# Mutating a minibinder against YhbY

The target is the ribosome assembly RNA-binding protein YhbY from Tissierellia bacterium.

Target sequence: MLHPKQRAYLKKKAHHLDPVLHIGKSGLSQSFLNELDQALEKHELIKLRLLDNSPFDFAEQMEDLLRESRSEFVSRVGKTLVLYRKSFSLKPEERLLLPPVKK

Starting minibinder: SLAEILDRLRRTDDEEEVRSLLRQIEGSSDYAGARRVLEAAAEKYESNEALEELVRPAVVALYMAEDDAEEASQQ

This is the structural model for those sequences.
Amino acid sequence: MLHPKQRAYLKKKAHHLDPVLHIGKSGLSQSFLNELDQALEKHELIKLRLLDNSPFDFAEQMEDLLRESRSEFVSRVGKTLVLYRKSFSLKPEERLLLPPVKK
Amino acid sequence: SLAEILDRLRRTDDEEEVRSLLRQIEGSSDYAGARRVLEAAAEKYESNEALEELVRPAVVALYMAEDDAEEASQQ
């Protein structure tokens, strides 16, 4: 789970992102989940948009989305959702460097 | 109170007690206080898979409720 400082950093960094995926009429279809997995592997921090005709419900299905994608919740503003997942497909220098946290 | 809930969460590893305390937080309109309590619980239970799995969805639900409140205040 993201530390609060890390979540705040990612929210700021995501502010200027354009959505790379949309949750449409088919909701959390396997095709959508496959596309989401590929986008997270490529970008780590992504923005996606829930379309008006989608049956997806943030309150009811967010846990399923996060579990299926193995991603972390960053933010949701209206119908725009930001997710993060560290990608080991990227070279270390291409990965986002999250703020360090002490325990 | 949220302070009492936090104190109890710091002292327990009992799954049923944690569930009960998390439900008590759900009704709070003090989002900043609830966030501090849930984030402290998430940190404490980070190494306890069963309890961490209980706390994680509560944290996400709170974050979404905060976002909804912010959006509503701008309409």
């Amino acid at each position: 789970m993201l530390h609060p400082k890390q979540r705040a950093y990612l929210k700021k960094k995501a502010h200027h992102l354009d959505p790379v995926l949309h949750i449409g009429k088919s909701g959390l279809s396997q095709s959508f989940l496959n596309e989401l997995d590929q986008a997270l592997e490529k970008h780590e921090l992504i923005k996606l948009r829930l379309l008006d005709n989608s049956p997806f419900d943030f309150a009811e299905q967010m846990e399923d989305l996060l579990r299926e994608s193995r991603s972390e919740f960053v933010s949701r503003v209206g119908k725009t959702l930001v997710l993060y997942r560290k990608s080991f497909s990227l070279k270390p220098e291409e990965r986002l460097l999250l703020p360090p946290v002490k325990k | 109170s949220l302070a009492e809930i936090l104190d109890r969460l710091r002292r327990t590893d009992d799954e049923e007690e944690v569930r009960s305390l998390l439900r008590q937080i759900e009704g709070s309109s003090d989002y900043a206080g609830a966030r501090r309590v849930l984030e402290a619980a998430a940190e404490k239970y980070e190494s306890n898979e069963a309890l961490e799995e209980l706390v994680r969805p509560a944290v996400v639900a709170l974050y979404m409720a905060e976002d909804d409140a912010e959006e509503a205040s701008q309409q």

Nothing here was measured: all structures and effects on binding are a model's predictions.

## Round 1

R35F raised predicted affinity sharply. Arg35, on the binder's third helix, had made no lasting contact, whereas phenylalanine packed against the target's His3 and Pro4, whose rings probably suited a flat, nonpolar partner.

The binder's fourth helix also adjusted: Tyr63 gained a hydrogen bond to the backbone of target Leu2, Asp67 packed against target Ser75, and Glu70 paired with target Lys11. Binder Glu39 and Arg56 let go of the target's Pro4 and Met1, respectively. This design became the parent.

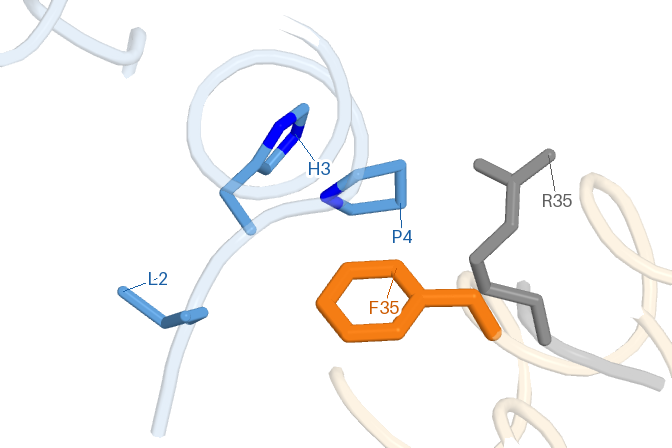
R35F near target Leu2, His3 and Pro4, with the old binder laid onto the new pose; the old side chain is gray, the new one orange and target residues blue. The close-ups each come from a single predicted structure, whose polar contacts are dashed; the text goes by what most predictions agree on, which may be fewer bonds.

## Round 2

A42G + Y63P scored far below the parent. Binder Ala42 had only grazed target Met1, but Tyr63 had packed against the target's Pro4, Arg7 and Phe73 as well as bonding to Leu2. The variant could not be placed reliably on the target. Proline removed the aromatic ring, and both proline and glycine tend to destabilize helices, so either mutation could have contributed.

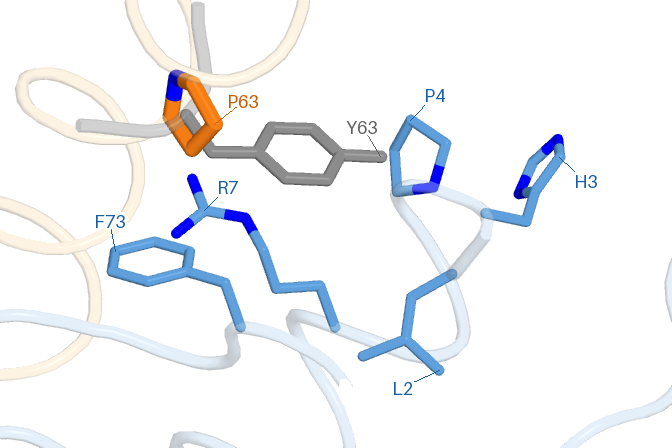
Y63P laid onto the parent's pose, with target Leu2, His3, Pro4, Arg7 and Phe73.

## Round 3

With D67R, predicted affinity fell steeply. In the parent, Asp67 formed salt bridges with the target's Arg7 and Lys11, rested against Ser75 and hydrogen-bonded to the backbone of Arg76. No convincing complex emerged with arginine, presumably because it brought a long, positive side chain to an already positive site.

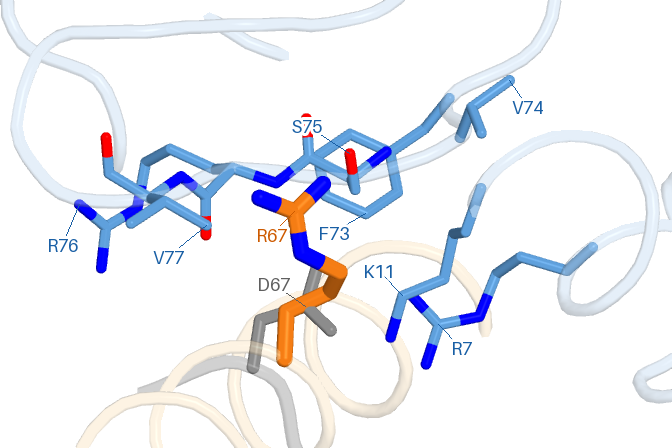
D67R laid onto the parent's pose, with target Arg7, Lys11 and the stretch from Phe73 to Val77.

## Round 4

M64A + E66P was a much poorer predicted binder. The binder's Met64 had lain against target Met62 and Phe73, and its Glu66 had formed a salt bridge with target Arg7. The variant's placement was uncertain. Alanine gave up hydrophobic bulk, while proline removed a charge and probably disturbed the main binding helix; their effects could not be separated.

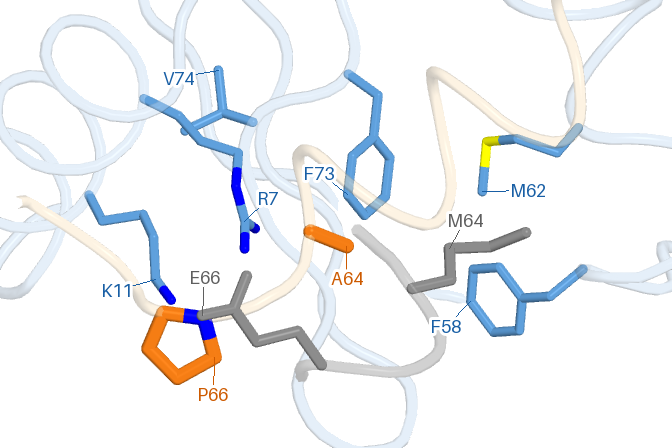
M64A + E66P laid onto the parent's pose, with target Arg7, Lys11, Phe58, Met62, Phe73 and Val74.

## Round 5

Predicted affinity decreased with V59I + Y63N. Isoleucine packed against target Met1 just as valine had. Asparagine still touched the target's Arg7 and Phe73, but lost Pro4 and the hydrogen bond to Leu2. Binder Arg56 also came close to the like-charged target Arg67. The shorter side chain at 63 seemed the likelier cause, though it was not tested alone.

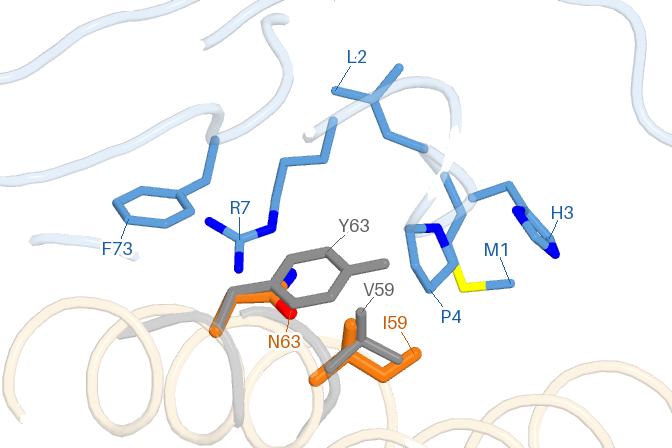
V59I + Y63N, with target Met1, Leu2, His3, Pro4, Arg7 and Phe73.

## Round 6

F35R + Y63N scored well below the parent, a large drop. The restored arginine touched target Pro4, but missed His3 and sat near the positive charge of target Arg7. Asn63 again kept only the target's Arg7 and Phe73. The larger loss than in round 5 was consistent with the value of Phe35 seen in round 1.

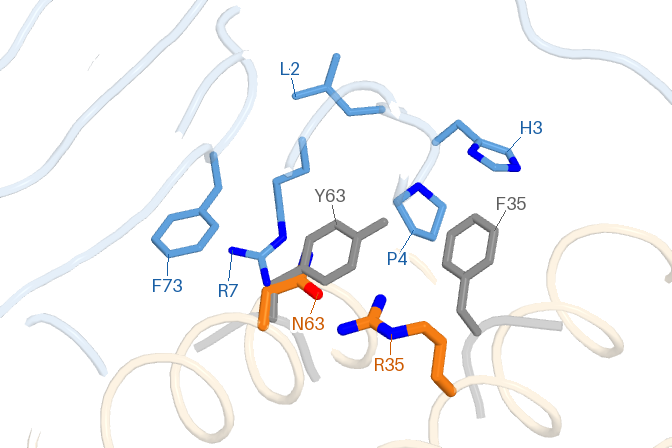
F35R + Y63N, with target Leu2, His3, Pro4, Arg7 and Phe73.

## Round 7

D68K left predicted affinity about unchanged. Binder Asp68 had formed a salt bridge with target Arg76, and lysine found no stable partner. That ion pair apparently contributed little, perhaps because water could satisfy the charges just as well. The parent kept Asp68.

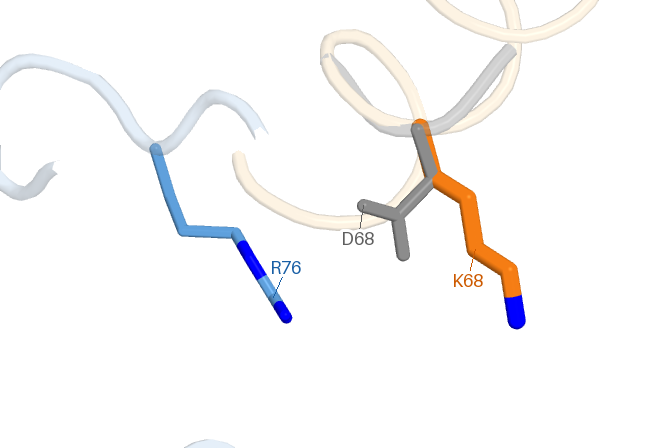
D68K beside target Arg76.

## Round 8

F35M made a poorer predicted binder. Methionine held on to target Pro4 but lost His3. Hydrophobicity alone therefore seemed insufficient: a flexible chain probably covered these neighboring residues less well than a broad, rigid ring.

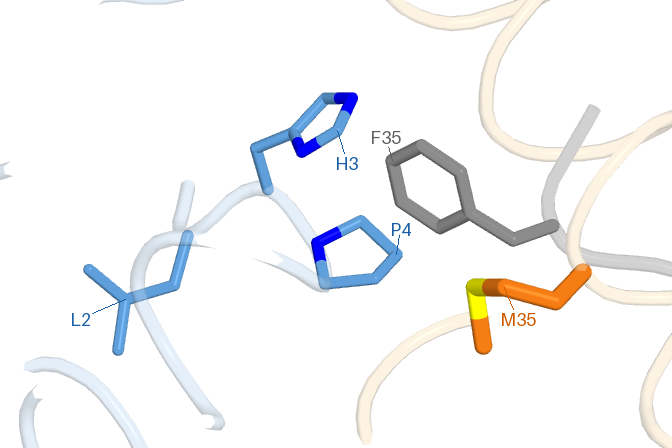
F35M, with target Leu2, His3 and Pro4.

## Round 9

A42V + E66R brought a large decrease in predicted affinity. Binder Ala42 had been at the edge of contact with target Met1, and Glu66 had paired with target Arg7. No dependable binding mode was found for the variant. Arginine at 66 would be expected to repel its predecessor's partner, but the branched valine might also have crowded its surroundings or weakened the third helix.

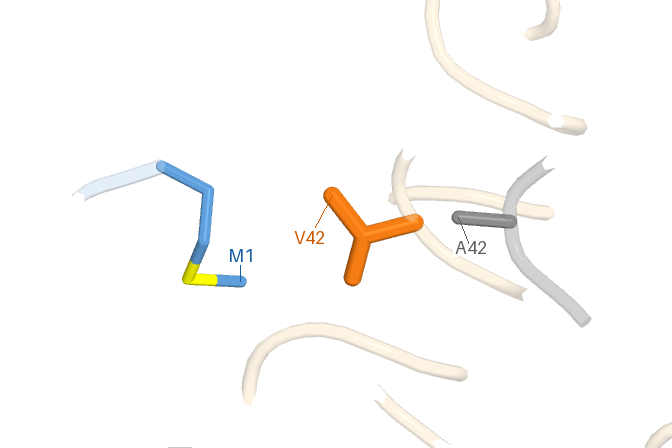
A42V beside target Met1.

## Round 10

Y63L scored below the parent. Leucine preserved packing against the target's Arg7 and Phe73 but lost Pro4 and the hydrogen bond to Leu2, and binder Phe35 shifted from target His3 to Met1. This single mutation suggested that tyrosine's length and hydroxyl group helped secure the target's N-terminal loop.

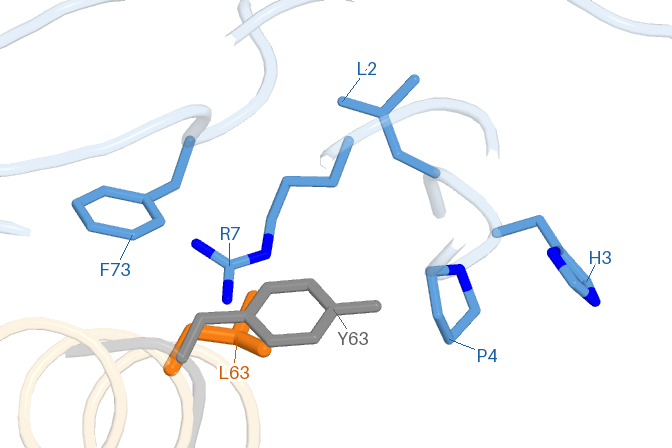
Y63L, with target Leu2, His3, Pro4, Arg7 and Phe73.

## Round 11

Predicted affinity fell a long way with F35Y + D67Q. Tyr35 packed against the target's Pro4 and Arg7 and hydrogen-bonded to the latter, but left His3. Gln67 kept the backbone bond to target Arg76 and packed against that residue and Phe73, but lacked the salt bridges to Arg7 and Lys11.

Elsewhere, binder Val60 slid from the target's Leu66 and Phe73 to Met62 and Glu63, binder Tyr63 lost its bond to target Leu2, and binder Glu39 met target Met1. The missing charge was a plausible cause, but the added hydroxyl at 35 could also have shifted the interface.

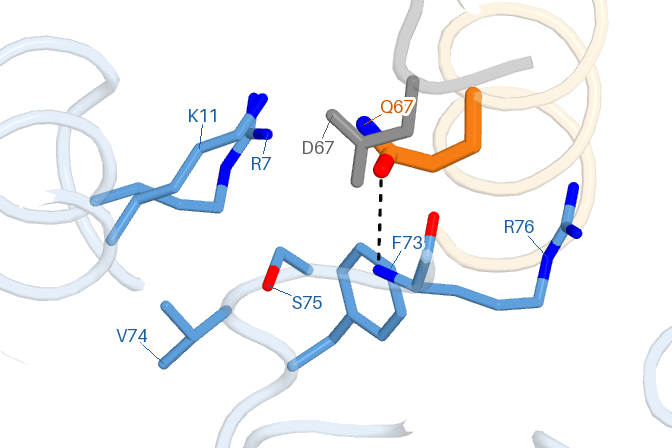
D67Q, with target Arg7, Lys11, Phe73, Val74, Ser75 and Arg76.

## Round 12

Y63H decreased predicted affinity. Like asparagine and leucine, histidine touched the target's Arg7 and Phe73 without retaining Pro4 or the bond to Leu2. A new salt bridge between binder Arg56 and target Glu63 did not compensate. The smaller aromatic ring apparently lacked tyrosine's reach.

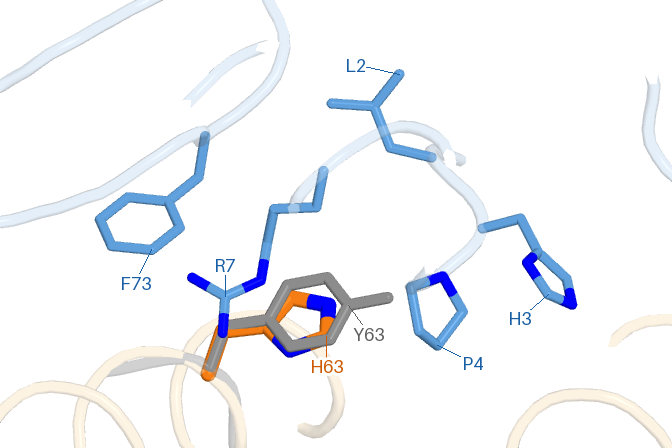
Y63H, with target Leu2, His3, Pro4, Arg7 and Phe73.

## Round 13

E26A + E53R was a better predicted binder. Neither position 26, on the binder's second helix, nor 53, on its fourth, made a persistent target contact before or after, so the contacts did not explain the gain. A change in overall charge or helix stability was possible, and neither mutation could be credited alone. Both were carried forward with Phe35 as the new parent.

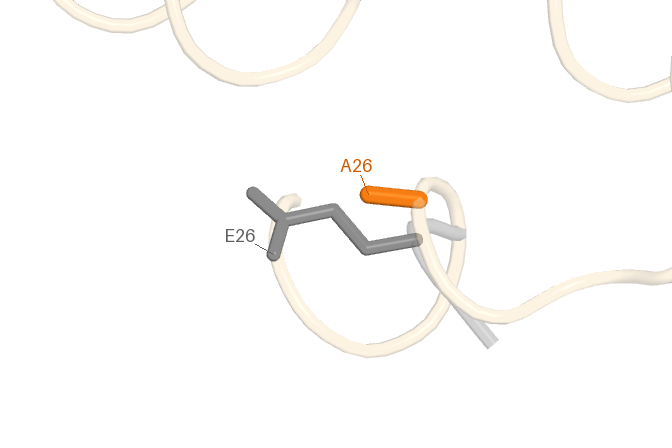
E26A, with no target residue close enough to be drawn.

## Round 14

Y63L, made on the new parent, scored far below it. Leucine again kept the target's Arg7 and Phe73 while losing Pro4 and the Leu2 bond. This time binder Phe35 came away from both His3 and Pro4 of the target, and binder Glu71 lost its backbone bond to target Gly78.

Added packing of binder Arg56 against target Met1, and of binder Met64 against target Phe58 and Arg76, did not make up for this. Tyr63 appeared to help hold Phe35 in place.

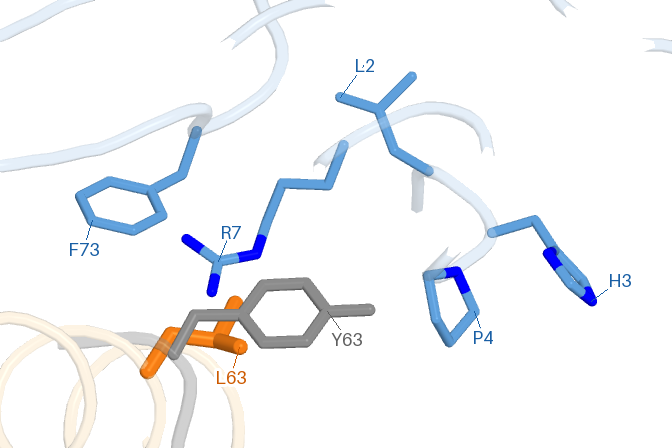
Y63L in the new parent, with target Leu2, His3, Pro4, Arg7 and Phe73.

## Round 15

D68Q scored about level with the parent. Glutamine only brushed target Arg76 where aspartate had formed a salt bridge, and binder Glu71 lost its bond to target Gly78. Together with round 7, this suggested that this end of the interface was forgiving. The parent stayed as it was.

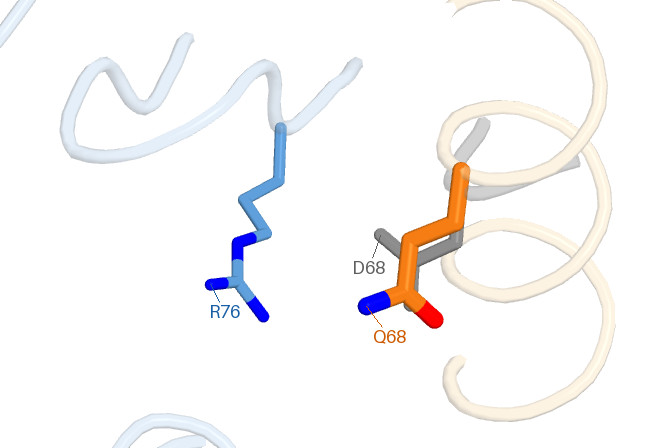
D68Q beside target Arg76.

## Round 16

For A61M + Y63L, the fall in predicted affinity was large. Binder Ala61 had no regular target contact, and methionine just reached target Ala59. Leu63 lost the target's Leu2 and Pro4, and the other contacts changed as in round 14, including the release of binder Phe35. Since Y63L alone had done similar damage, it could account for the result, with no sign of rescue by Met61.

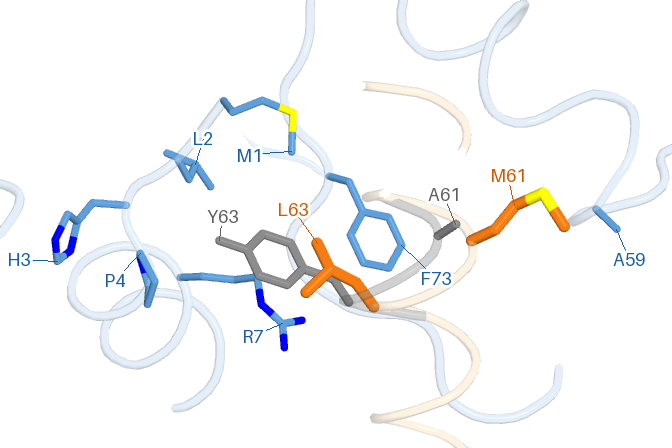
A61M + Y63L, with target Met1, Leu2, His3, Pro4, Arg7, Ala59 and Phe73.

## Round 17

D67E was a far poorer predicted binder. Glutamate retained the salt bridges to the target's Arg7 and Lys11, the packing against Ser75 and the backbone bond to Arg76, and also packed against Arg7. However, binder Glu70 lost target Lys11, and binder Glu71 lost target Gly78. At the other end, binder Phe35 gained the target's Met1 and Leu2, and binder Glu39 gained Met1.

The extra methylene may have nudged the binder out of its preferred position, although the contacts alone hardly explained so large a loss. Keeping the charge was not enough.

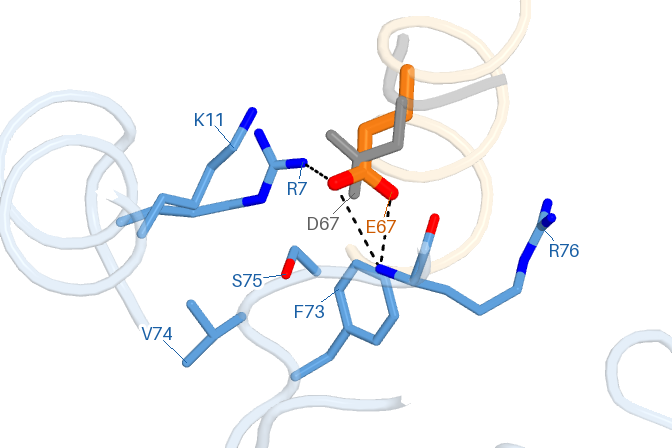
D67E, with target Arg7, Lys11, Phe73, Val74, Ser75 and Arg76.

## The final design and what YhbY wants

The best design came from round 13 and carried E26A + R35F + E53R. It scored far above the starting minibinder, with a confidently modelled interface.

Final sequence: SLAEILDRLRRTDDEEEVRSLLRQIAGSSDYAGAFRVLEAAAEKYESNEALERLVRPAVVALYMAEDDAEEASQQ

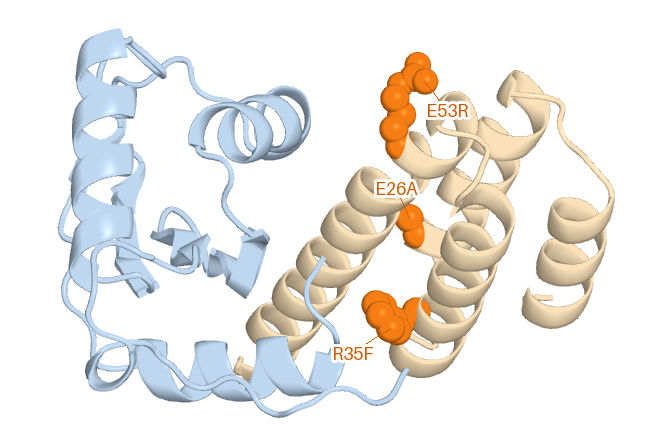
The final complex, with the target pale blue, the binder pale orange and the side chains that differ from the start as orange spheres.

The predictions favored aromatic side chains against the target's N-terminal residues. At binder position 35, phenylalanine covered target His3 and Pro4 and outperformed arginine and methionine. At 63, tyrosine spanned target Pro4, Arg7 and Phe73 while bonding to Leu2, and every design that replaced it fared worse.

They also favored a short acid, Asp67, facing the target's Arg7 and Lys11, with binder Glu66 and Glu70 supplying further salt bridges. Binder Val59, Val60 and Met64 provided nonpolar packing against target Met1, Met62, Leu66 and Phe73. Only Asp67 among these was tested alone. Position 68 tolerated neutral and positive side chains, and the Ala26 and Arg53 pair helped without steady target contact.

On these predictions, the changes to avoid were shortening Tyr63 and lengthening Asp67 or reversing its charge. Arginine at 66 and prolines in the fourth helix also looked unfavorable, though they appeared only alongside other mutations.